# Tuning an antibody interface against ribonuclease VapC

The target, ribonuclease VapC from Actinomycetota: MSVSVCVDSCVAFKWFAPADEPGLEEALALLRAHRDGEIALVAPSLLRAEVTNSLRYSGCGLDALQGAVQDLTRFHIEFVEPDDGILSHAAALALEHGISVYDAIFLAVAIQRKCALVSADRKAFGRITPSVCEIKLL

The starting antibody Fv: VH: EVQLVESGGGLVQPGGSLRLSCAASGFQLRIYAIHWVRQAPGKGLEWVASIDGLDGGTSYADSVKGRFTISADTSKNTAYLQMNSLRAEDTAVYYCARDHSDDEDRYLDYWGQGTLVTVSS VL: DIQMTQSPSSLSASVGDRVTITCRASQSIGNYLAWYQQKPGKAPKLLIYSASTLQSGVPSRFSGSRSGTDFTLTISSLQPEDFATYYCQQSYSDSGFILTFGQGTKVEIK

Folding the sequences together gives this model.
């Protein structure tokens, strides 16, 4: 079985971003490794909405937005629905670490799946210690 | 808004060279594959070459191997077909097209308008 | 190499007719087959992928089906804008992004 890696929305956004996007090559390397079966990407299903919204505010038209929605499906990422257990854990993490519940859902999924969380959001995850979750910052 | 625009076609002598461009807009080339498909006058469609935007992998039809090179510049969102040692049988309209699937089930969901290459003395 | 044999090479039909076009693969290709429409002087347009899935924006009078290695494109009631050439295309390959097209079927007005 390949090793699981949780990605957040800011990493996935980079797959669709302009060529000068910071951390683009690192984000693409994750997608390649996933396609090649070296890792298995996981994320909360919330990622789909967040990436779509970020692309909307970056100026994408309807065809590009709908295309990105379809692309997230064709990448075969394992999307996790936040149930009561995940949401309750996310609430505790949000209060403990001073982050939004939305960010904490990503952390809760990574912890549940016993895998690293890859992110470019240093504000949300830069102070999370390995005893909570292994964080890889791009 | 998804568009592919080919350019660089023209008249060239046998043995000559030509480079075609495929400018993509409305999507990022680096997460799709691009194919070149040609159509000789009055004939059917013939697949020529492909490039995977994510890993740079390429494939070629036997009829063009060793003579044609497909490439991509993902920073310019553009794919290229370098055609060397051209022959009269290479005369065709050349289309670039986007491959929506990265699975074994491949299909070309968007096509450019085509650019004409004529190889003639 | 996988060959795609398309039949008939041409046909004449009237508006309102039911039209069927067949494409046969030289070996099993699963559902990895697409259908395209091409009008004179224009680029091909995707109609159907995965043997039977209709592309967005394509009229419901178009349908695709599979029986073994035989694939069928059906136009249930031919319209004036459907006079065109139709191509099948397979993508089954263990060596990357190799595609094969059928020879085409020209649908002409009777």
């Amino acid at each position: 079985m390949s090793v699981s890696v949780c990605v957040d929305s800011c990493v996935a956004f980079k797959w669709f971003a302009p060529a000068d996007e910071p951390g683009l090559e690192e984000a693409l390397a994750l997608l390649r490794a996933h396609r090649d079966g070296e890792i298995a990407l996981v994320a909360p299903s919330l990622l789909r909405a967040e990436v779509t919204n970020s692309l909307r505010y970056s100026g994408c038209g309807l065809d590009a937005l709908q295309g990105a929605v379809q692309d997230l499906t064709r990448f075969h990422i394992e999307f996790v629905e936040p149930d009561d257990g995940i949401l309750s854990h996310a609430a505790a993490l949000a209060l403990e670490h001073g982050i939004s519940v939305y960010d904490a859902i990503f952390l809760a999924v990574a912890i549940q799946r016993k895998c690293a969380l890859v992110s470019a959001d240093r504000k949300a995850f830069g102070r999370i210690t390995p005893s909570v979750c292994e964080i890889k910052l791009l | 808004e998804v568009q592919l625009v080919e350019s660089g076609g023209g008249l060239v002598q046998p043995g000559g060279s030509l480079r075609l461009s495929c400018a993509a807009s409305g999507f990022q080339l680096r997460i799709y594959a691009i194919h070149w498909v040609r159509q000789a006058p009055g004939k059917g469609l013939e697949w020529v070459a492909s490039i995977d935007g994510l890993d740079g992998g390429t494939s070629y039809a036997d009829s063009v191997k060793g003579r044609f090179t497909i490439s991509a510049d993902t920073s310019k969102n553009t794919a290229y077909l370098q055609m060397n040692s051209l022959r009269a049988e290479d005369t065709a309209v050349y289309y670039c097209a986007r491959d929506h699937s990265d699975d074994e089930d491949r299909y070309l969901d968007y096509w450019g308008q085509g650019t004409l290459v004529t190889v003639s003395s | 190499d996988i060959q795609m044999t398309q039949s008939p090479s041409s046909l004449s039909a009237s508006v309102g007719d039911r039209v069927t076009i067949t494409c046969r693969a030289s070996q099993s290709i699963g559902n990895y087959l697409a259908w395209y429409q091409q009008k004179p002087g224009k680029a091909p347009k995707l109609l159907i992928y995965s043997a039977s899935t209709l592309q967005s924006g394509v009229p419901s009078r178009f349908s695709g089906s599979r029986s073994g290695t035989d694939f069928t494109l059906t136009i249930s009631s031919l319209q004036p804008e459907d006079f065109a050439t139709y191509y099948c295309q397979q993508s089954y390959s263990d060596s990357g992004f190799i595609l094969t097209f059928g020879q085409g079927t020209k649908v002409e007005i009777k």

The site is mostly helical. It combines hydrophobic target residues (Phe16, Leu24, Leu28, Leu31, Phe75) with charged ones (Arg32, Arg35, Asp71, Arg74). In the starting design, CDR-H1 lies against the target around Phe16 and Asp71, while CDR-H2 meets the helix carrying Leu31, Arg32 and Arg35. Numbering is sequential along each chain and follows no antibody scheme.

Structures and outcomes alike are computed rather than measured, with each change in binding reflecting how a structure prediction model scores that variant's interface. Each mutant is built on the running best and compared with it.

## CDR-H1 and its neighbouring loops

The first mutant combines heavy-chain Arg30→Met and His100→Tyr. Arg30, in CDR-H1, hydrogen-bonds to the target backbone at Lys14, Trp15 and Ala17 and rests against target Leu24 and Leu28. His100, in CDR-H3, only grazes target Gln70 and Arg74. Predicted affinity decreases sharply. The model cannot place this antibody with confidence, so there are no new contacts to interpret. Methionine lacks arginine's side-chain hydrogen-bond donors, which is a plausible cause, though the tyrosine may contribute.

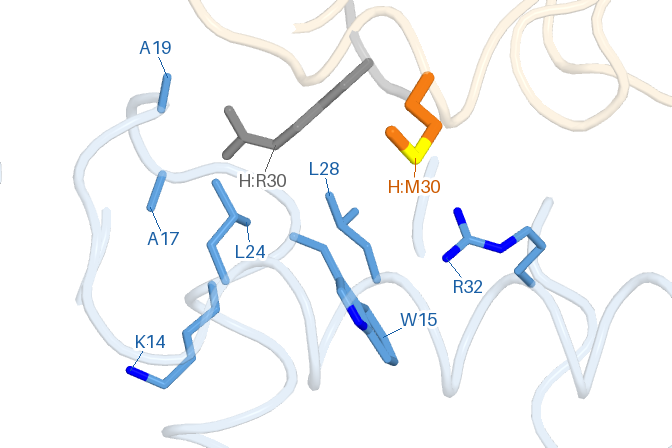
Heavy-chain Arg30→Met near target Lys14, Trp15, Ala17, Leu24 and Leu28, with the old side chain in gray, the new one in orange and the target's residues in blue. The close-ups each come from a single predicted structure, whose polar contacts are dashed; some don't hold up in repeat predictions, and the text doesn't count them.

Heavy-chain Gln28→Ala shortens a CDR-H1 side chain that lies against target Phe16. By the model, this mutant is less likely to bind. Alanine makes no lasting contact with the target, which suggests that reaching Phe16 is useful.

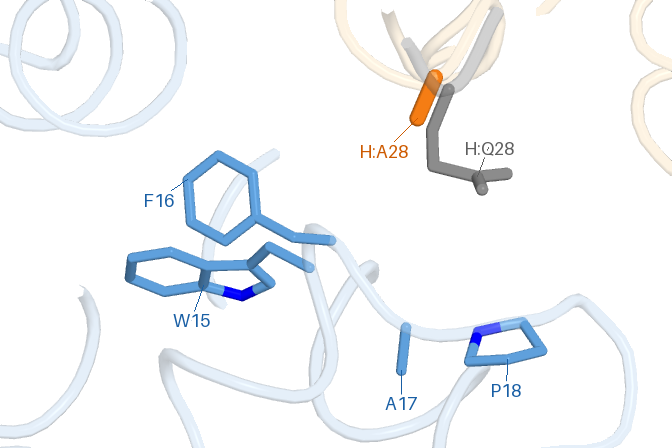
Heavy-chain Gln28→Ala beside target Trp15, Phe16, Ala17 and Pro18.

The next mutant pairs heavy-chain Gln28→Leu, at the same Phe16 contact, with Asp52→Gln in CDR-H2, where the aspartate forms a salt bridge with target Arg35. It is far inferior by the score. Leucine still meets Phe16, and heavy-chain Asp55 gains contact with target Arg32, but Gln52 hardly reaches Arg35. The lost charge pair is the likelier culprit, although neither replacement is tested alone.

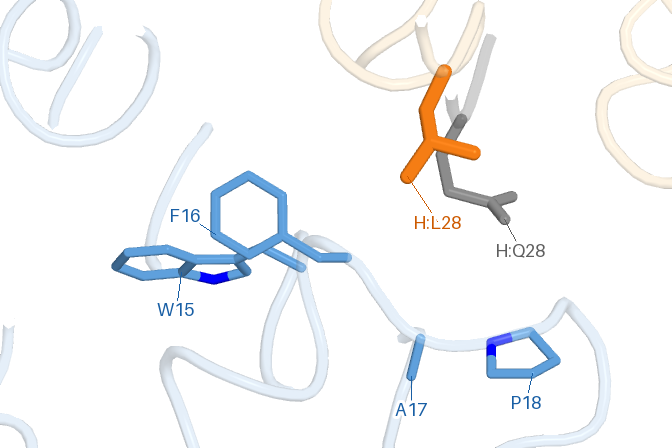
Heavy-chain Gln28→Leu with the target stretch from Trp15 to Pro18.

Heavy-chain Gln28→Tyr puts an aromatic ring where glutamine touches target Phe16. Predicted affinity decreases, and the starting design remains the running best. Tyrosine keeps the Phe16 contact and heavy-chain His100 settles against target Arg74, but heavy-chain Arg30 loses its hydrogen bond to the backbone of target Lys14. The bulky ring may be disturbing that nearby arginine.

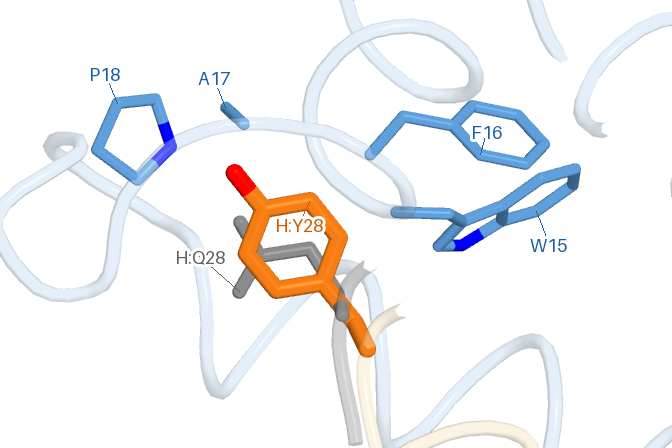
Heavy-chain Gln28→Tyr next to target Phe16 and its neighbours Trp15, Ala17 and Pro18.

## CDR-H3 and CDR-H2 around target Leu31 and Arg35

In CDR-H3, heavy-chain Asp102→Phe replaces an acid that only brushes target Arg74. The mutant is more likely to bind, by the model, and becomes the running best. The new ring nestles against target Leu31, Arg35, Arg74 and Phe75, and heavy-chain His100 also gains contact with Arg74. Phenylalanine probably covers nonpolar surface that aspartate leaves unused. Arginines can form part of such a surface, since their long stems and flat ends both pack well against rings.

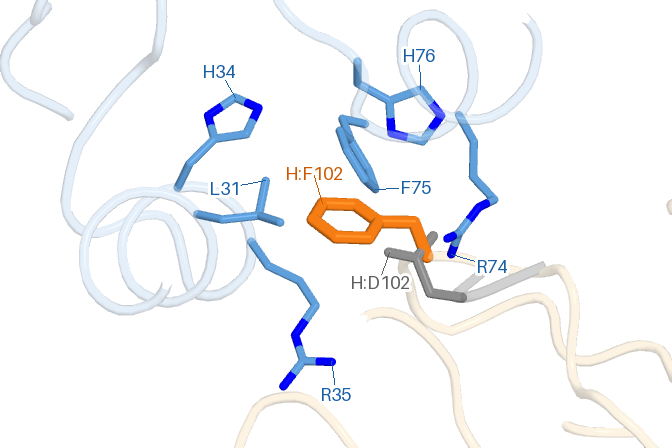
Heavy-chain Asp102→Phe among target Leu31, Arg35, Arg74 and Phe75.

With Phe102 carried forward, heavy-chain Leu54→Tyr enlarges a CDR-H2 residue that sits against target Leu31, Arg32 and Arg35 and hydrogen-bonds to Arg32 through its own backbone. The result is a large decrease in predicted affinity. Tyrosine touches the same residues but loses the hydrogen bond, and heavy-chain Arg106 brings its positive charge close to target Arg35. New contacts elsewhere, with target His34 and Asp63, do not compensate. The ring is probably too large to fit without shifting the loop.

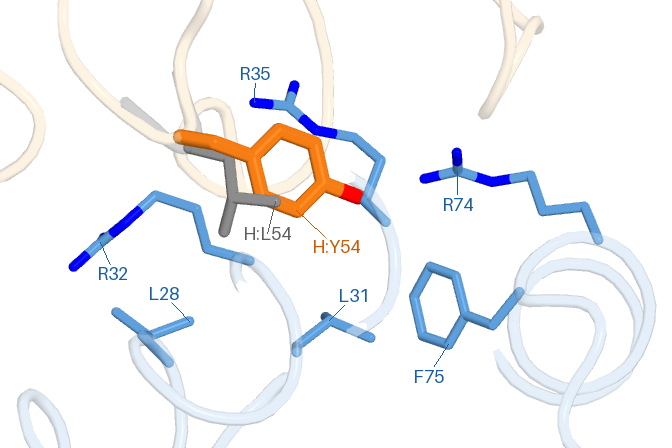
Heavy-chain Leu54→Tyr with target Leu28, Leu31, Arg32 and Arg35.

Heavy-chain Leu54→Val and Asp55→Arg change both that leucine on the target helix and the adjacent acid, which is salt-bridged to target Arg35. By the model, binding becomes much less likely. Valine keeps the backbone hydrogen bond to target Arg32 but no longer packs against it, and heavy-chain Arg30 loses touch with target Leu28. Heavy-chain Arg55 and Arg106 now both lie near Arg35. Turning attraction into repulsion probably accounts for much of the loss, though the smaller valine may share the blame.

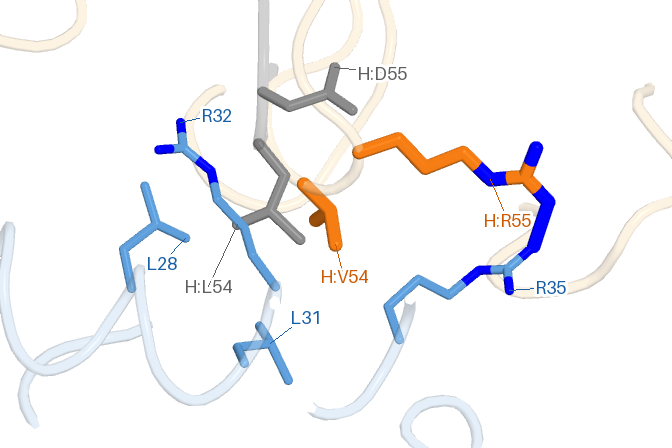
Heavy-chain Leu54→Val and Asp55→Arg beside target Leu28, Leu31, Arg32 and Arg35.

Back in CDR-H3, heavy-chain Phe102→Glu comes with Asp103→Tyr. The phenylalanine contacts target Leu31, Arg35, Arg74 and Phe75, whereas the aspartate just skims target His76. This pair is inferior by the score. Glu102 rests only on His76, and Tyr103 finds no stable partner. Giving up the ring's packing seems the simplest explanation.

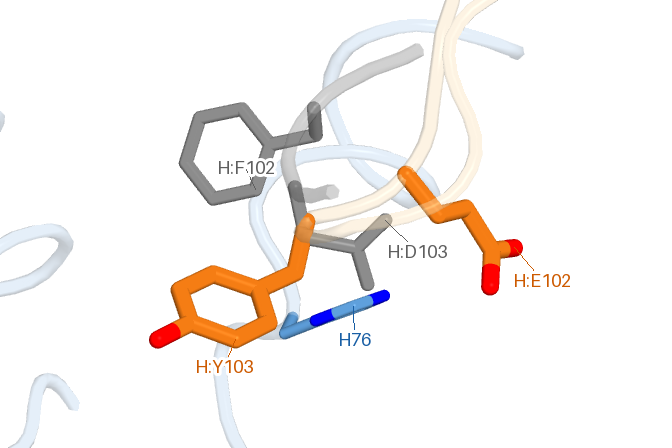
Heavy-chain Phe102→Glu and Asp103→Tyr near target His76, with the old binder laid onto the new pose.

Heavy-chain Phe102→Glu alone removes the same ring from the patch around target Leu31 and Phe75, leaving Asp103 in place. Predicted affinity decreases, so Phe102 stays. Glutamate touches target Arg74 and Phe75 and even forms a salt bridge with Arg74, but misses Leu31 and Arg35. Broad nonpolar contact appears to be worth more here than a charge pair, perhaps because a carboxylate is costly to strip of water.

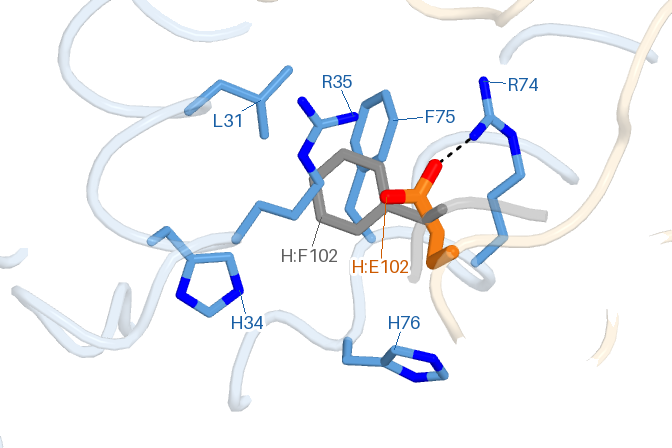
Heavy-chain Phe102→Glu with target Leu31, Arg35, Arg74 and Phe75.

## Across the heavy-chain loops

Heavy-chain Gln28→Arg and Ser101→Pro alter CDR-H1 and CDR-H3 together. The glutamine leans on target Phe16, and the serine has only a glancing contact with target Arg74. The mutant is superior by the score, and both replacements join the running best. Arg28 keeps the Phe16 contact and adds hydrogen bonds to the target backbone at Phe16 and Ala17. The backbone of Pro101 hydrogen-bonds to target Arg35, and heavy-chain Ile31 gains contact with target Asp71. Arginine's reach and proline's rigidity could each help, but their contributions cannot be separated.

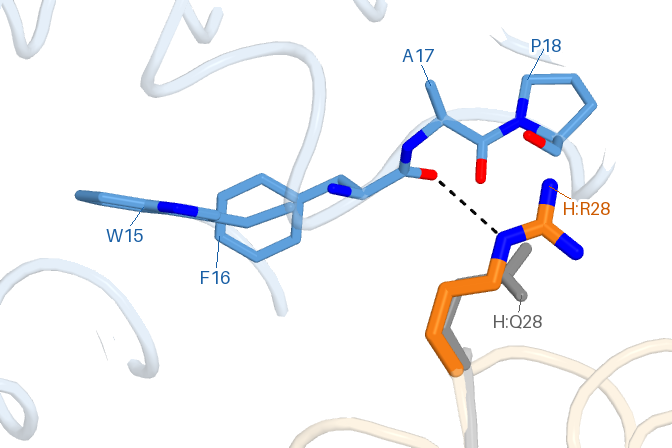
Heavy-chain Gln28→Arg alongside target Trp15, Phe16, Ala17 and Pro18.

Next come heavy-chain Asp52→Glu and Phe102→Tyr. Asp52 pairs with target Arg35, while Phe102 now lies against target Leu31, Arg35 and Phe75 with its backbone hydrogen-bonded to His76. The model rates this mutant less likely to bind. Both new residues keep those interactions, and only the contact between heavy-chain Ile31 and target Asp71 disappears, so the contacts do little to explain the result. The longer acid or the added hydroxyl may simply fit less well.

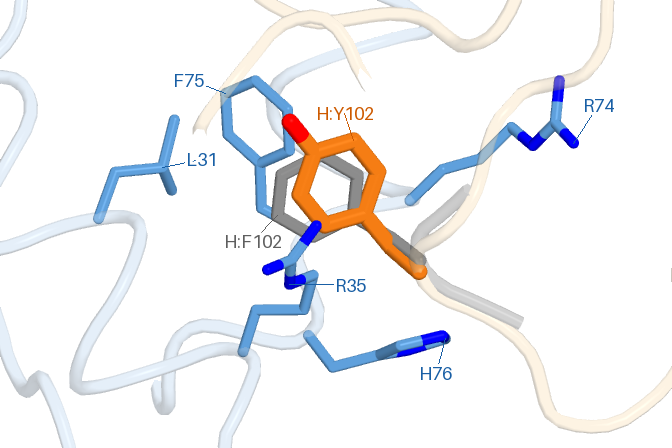
Heavy-chain Phe102→Tyr among target Leu31, Arg35, Arg74, Phe75 and His76.

Another mutant combines heavy-chain Leu54→Gly and Asp103→Arg. Leu54 covers target Leu31, Arg32 and Arg35. In the running best, Asp103 forms a salt bridge with target Arg74 and a hydrogen bond with His76. Predicted affinity decreases steeply.

Glycine retains only the backbone hydrogen bond to Arg32, and Arg103 scarcely meets His76. Heavy-chain Asp109 picks up a salt bridge to Arg74, but hydrogen bonds are lost from heavy-chain Tyr107 to Arg74 and from heavy-chain Arg28 to target Ala17. Both the missing leucine side chain and the reversed charge are plausible causes.

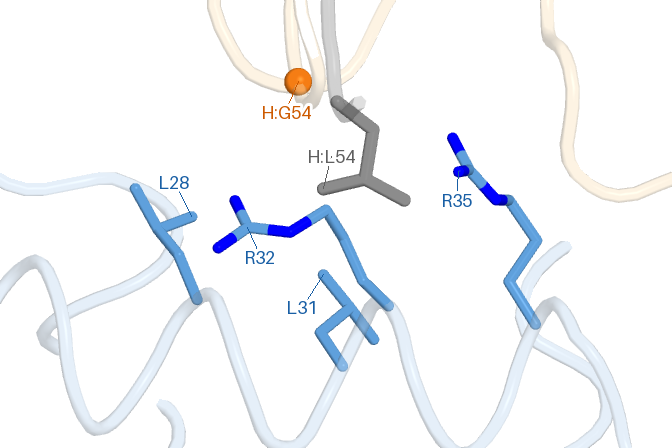
Heavy-chain Leu54→Gly facing target Leu28, Leu31, Arg32 and Arg35.

## CDR-L3 and CDR-H3

Light-chain Phe97→His changes a CDR-L3 residue in marginal contact with target Arg35. Predicted affinity is essentially unchanged, and the running best keeps its phenylalanine. Histidine makes no consistent target contact, so this position probably contributes little with either side chain.

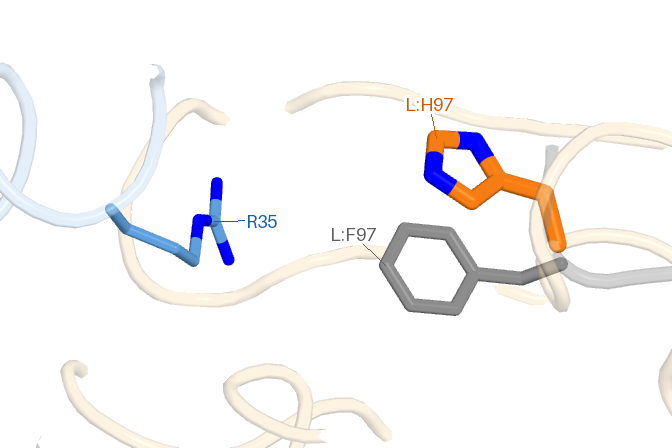
Light-chain Phe97→His near target Arg35.

Heavy-chain His100→Phe replaces a residue that by now hydrogen-bonds to target Asp71 and rests against Arg74 and Phe75. Predicted affinity increases, and Phe100 is carried forward. The new ring lies against Asp71, Arg74 and Phe75, although the hydrogen bond is gone and heavy-chain Ile31 no longer touches Asp71. A less polar ring beside Phe75 apparently more than repays those losses.

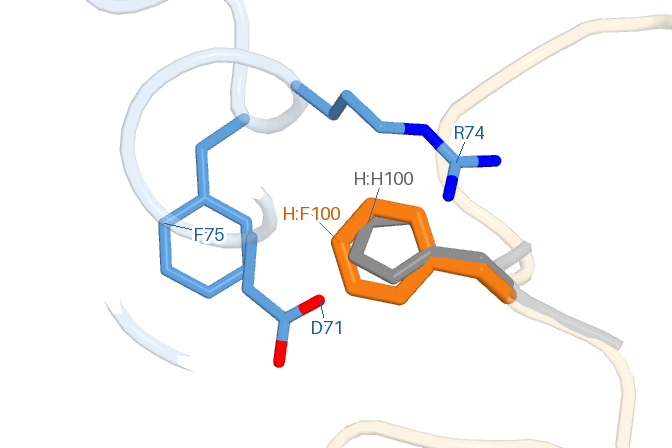
Heavy-chain His100→Phe with target Asp71, Arg74 and Phe75.

Heavy-chain Pro101→Trp puts a large aromatic residue where proline's backbone hydrogen-bonds to target Arg35. By the score, the mutant is inferior, so proline stays. Tryptophan loses that bond and makes only faint contact with Arg35. Backbone shape may matter more at this position than side-chain area.

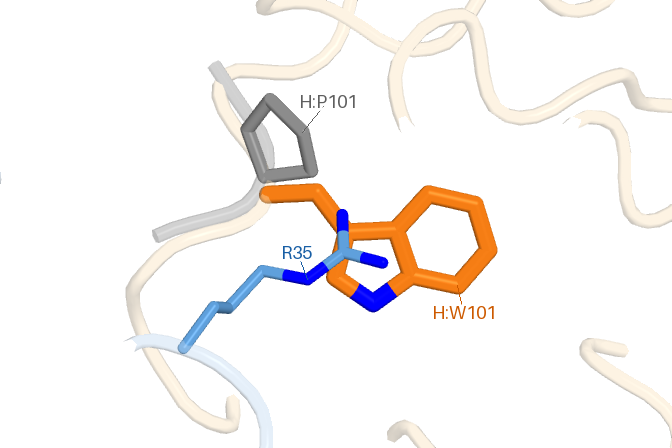
Heavy-chain Pro101→Trp beside target Arg35.

## The whole interface

The overall best design carries heavy-chain Gln28→Arg, His100→Phe, Ser101→Pro and Asp102→Phe, with the light chain unchanged. By the model, it is far more likely to bind than the starting design, and its interface is predicted with confidence.

Its sequence: VH: EVQLVESGGGLVQPGGSLRLSCAASGFRLRIYAIHWVRQAPGKGLEWVASIDGLDGGTSYADSVKGRFTISADTSKNTAYLQMNSLRAEDTAVYYCARDFPFDEDRYLDYWGQGTLVTVSS VL: DIQMTQSPSSLSASVGDRVTITCRASQSIGNYLAWYQQKPGKAPKLLIYSASTLQSGVPSRFSGSRSGTDFTLTISSLQPEDFATYYCQQSYSDSGFILTFGQGTKVEIK

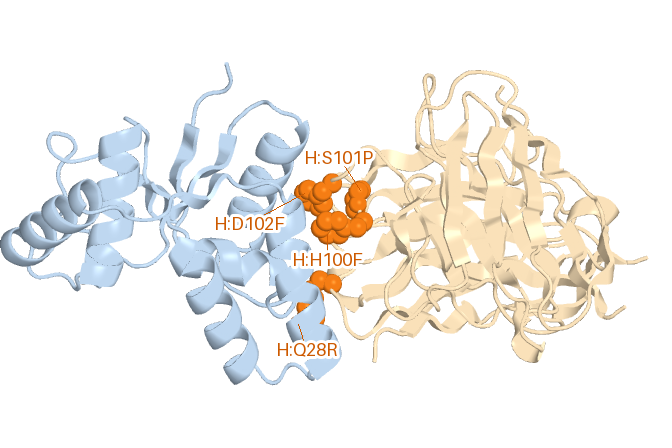
The whole final complex, with the target in pale blue, the binder in pale orange and the side chains that differ from the start as orange spheres.

The predictions favor a binder that covers the target's nonpolar surface around Leu31 and Phe75, using phenylalanines at heavy-chain 100 and 102 and leucine at heavy-chain 54. The two phenylalanines have the clearest support, since each raises predicted affinity as a single replacement. Heavy-chain Ile31 and Tyr32 also line the interface but are never varied.

Around that patch, the predictions favor acids at heavy-chain 52 and 55 facing target Arg35, and at heavy-chain 103 facing target Arg74. They also favor arginines at heavy-chain 28 and 30, which donate hydrogen bonds to the target backbone from Lys14 to Ala17, and proline at heavy-chain 101, whose backbone accepts one from target Arg35. Most of these preferences come from paired replacements and are less certain.

By the model, the single replacements to avoid are tyrosine at heavy-chain 28 or 54, alanine at 28, tryptophan at 101 and an acid at 102. The paired mutants also argue against shrinking heavy-chain Leu54 or placing positive charge opposite target Arg35 and Arg74. Added aromatic rings are favored only where they find a surface that suits them, which here is the patch beside target Phe75.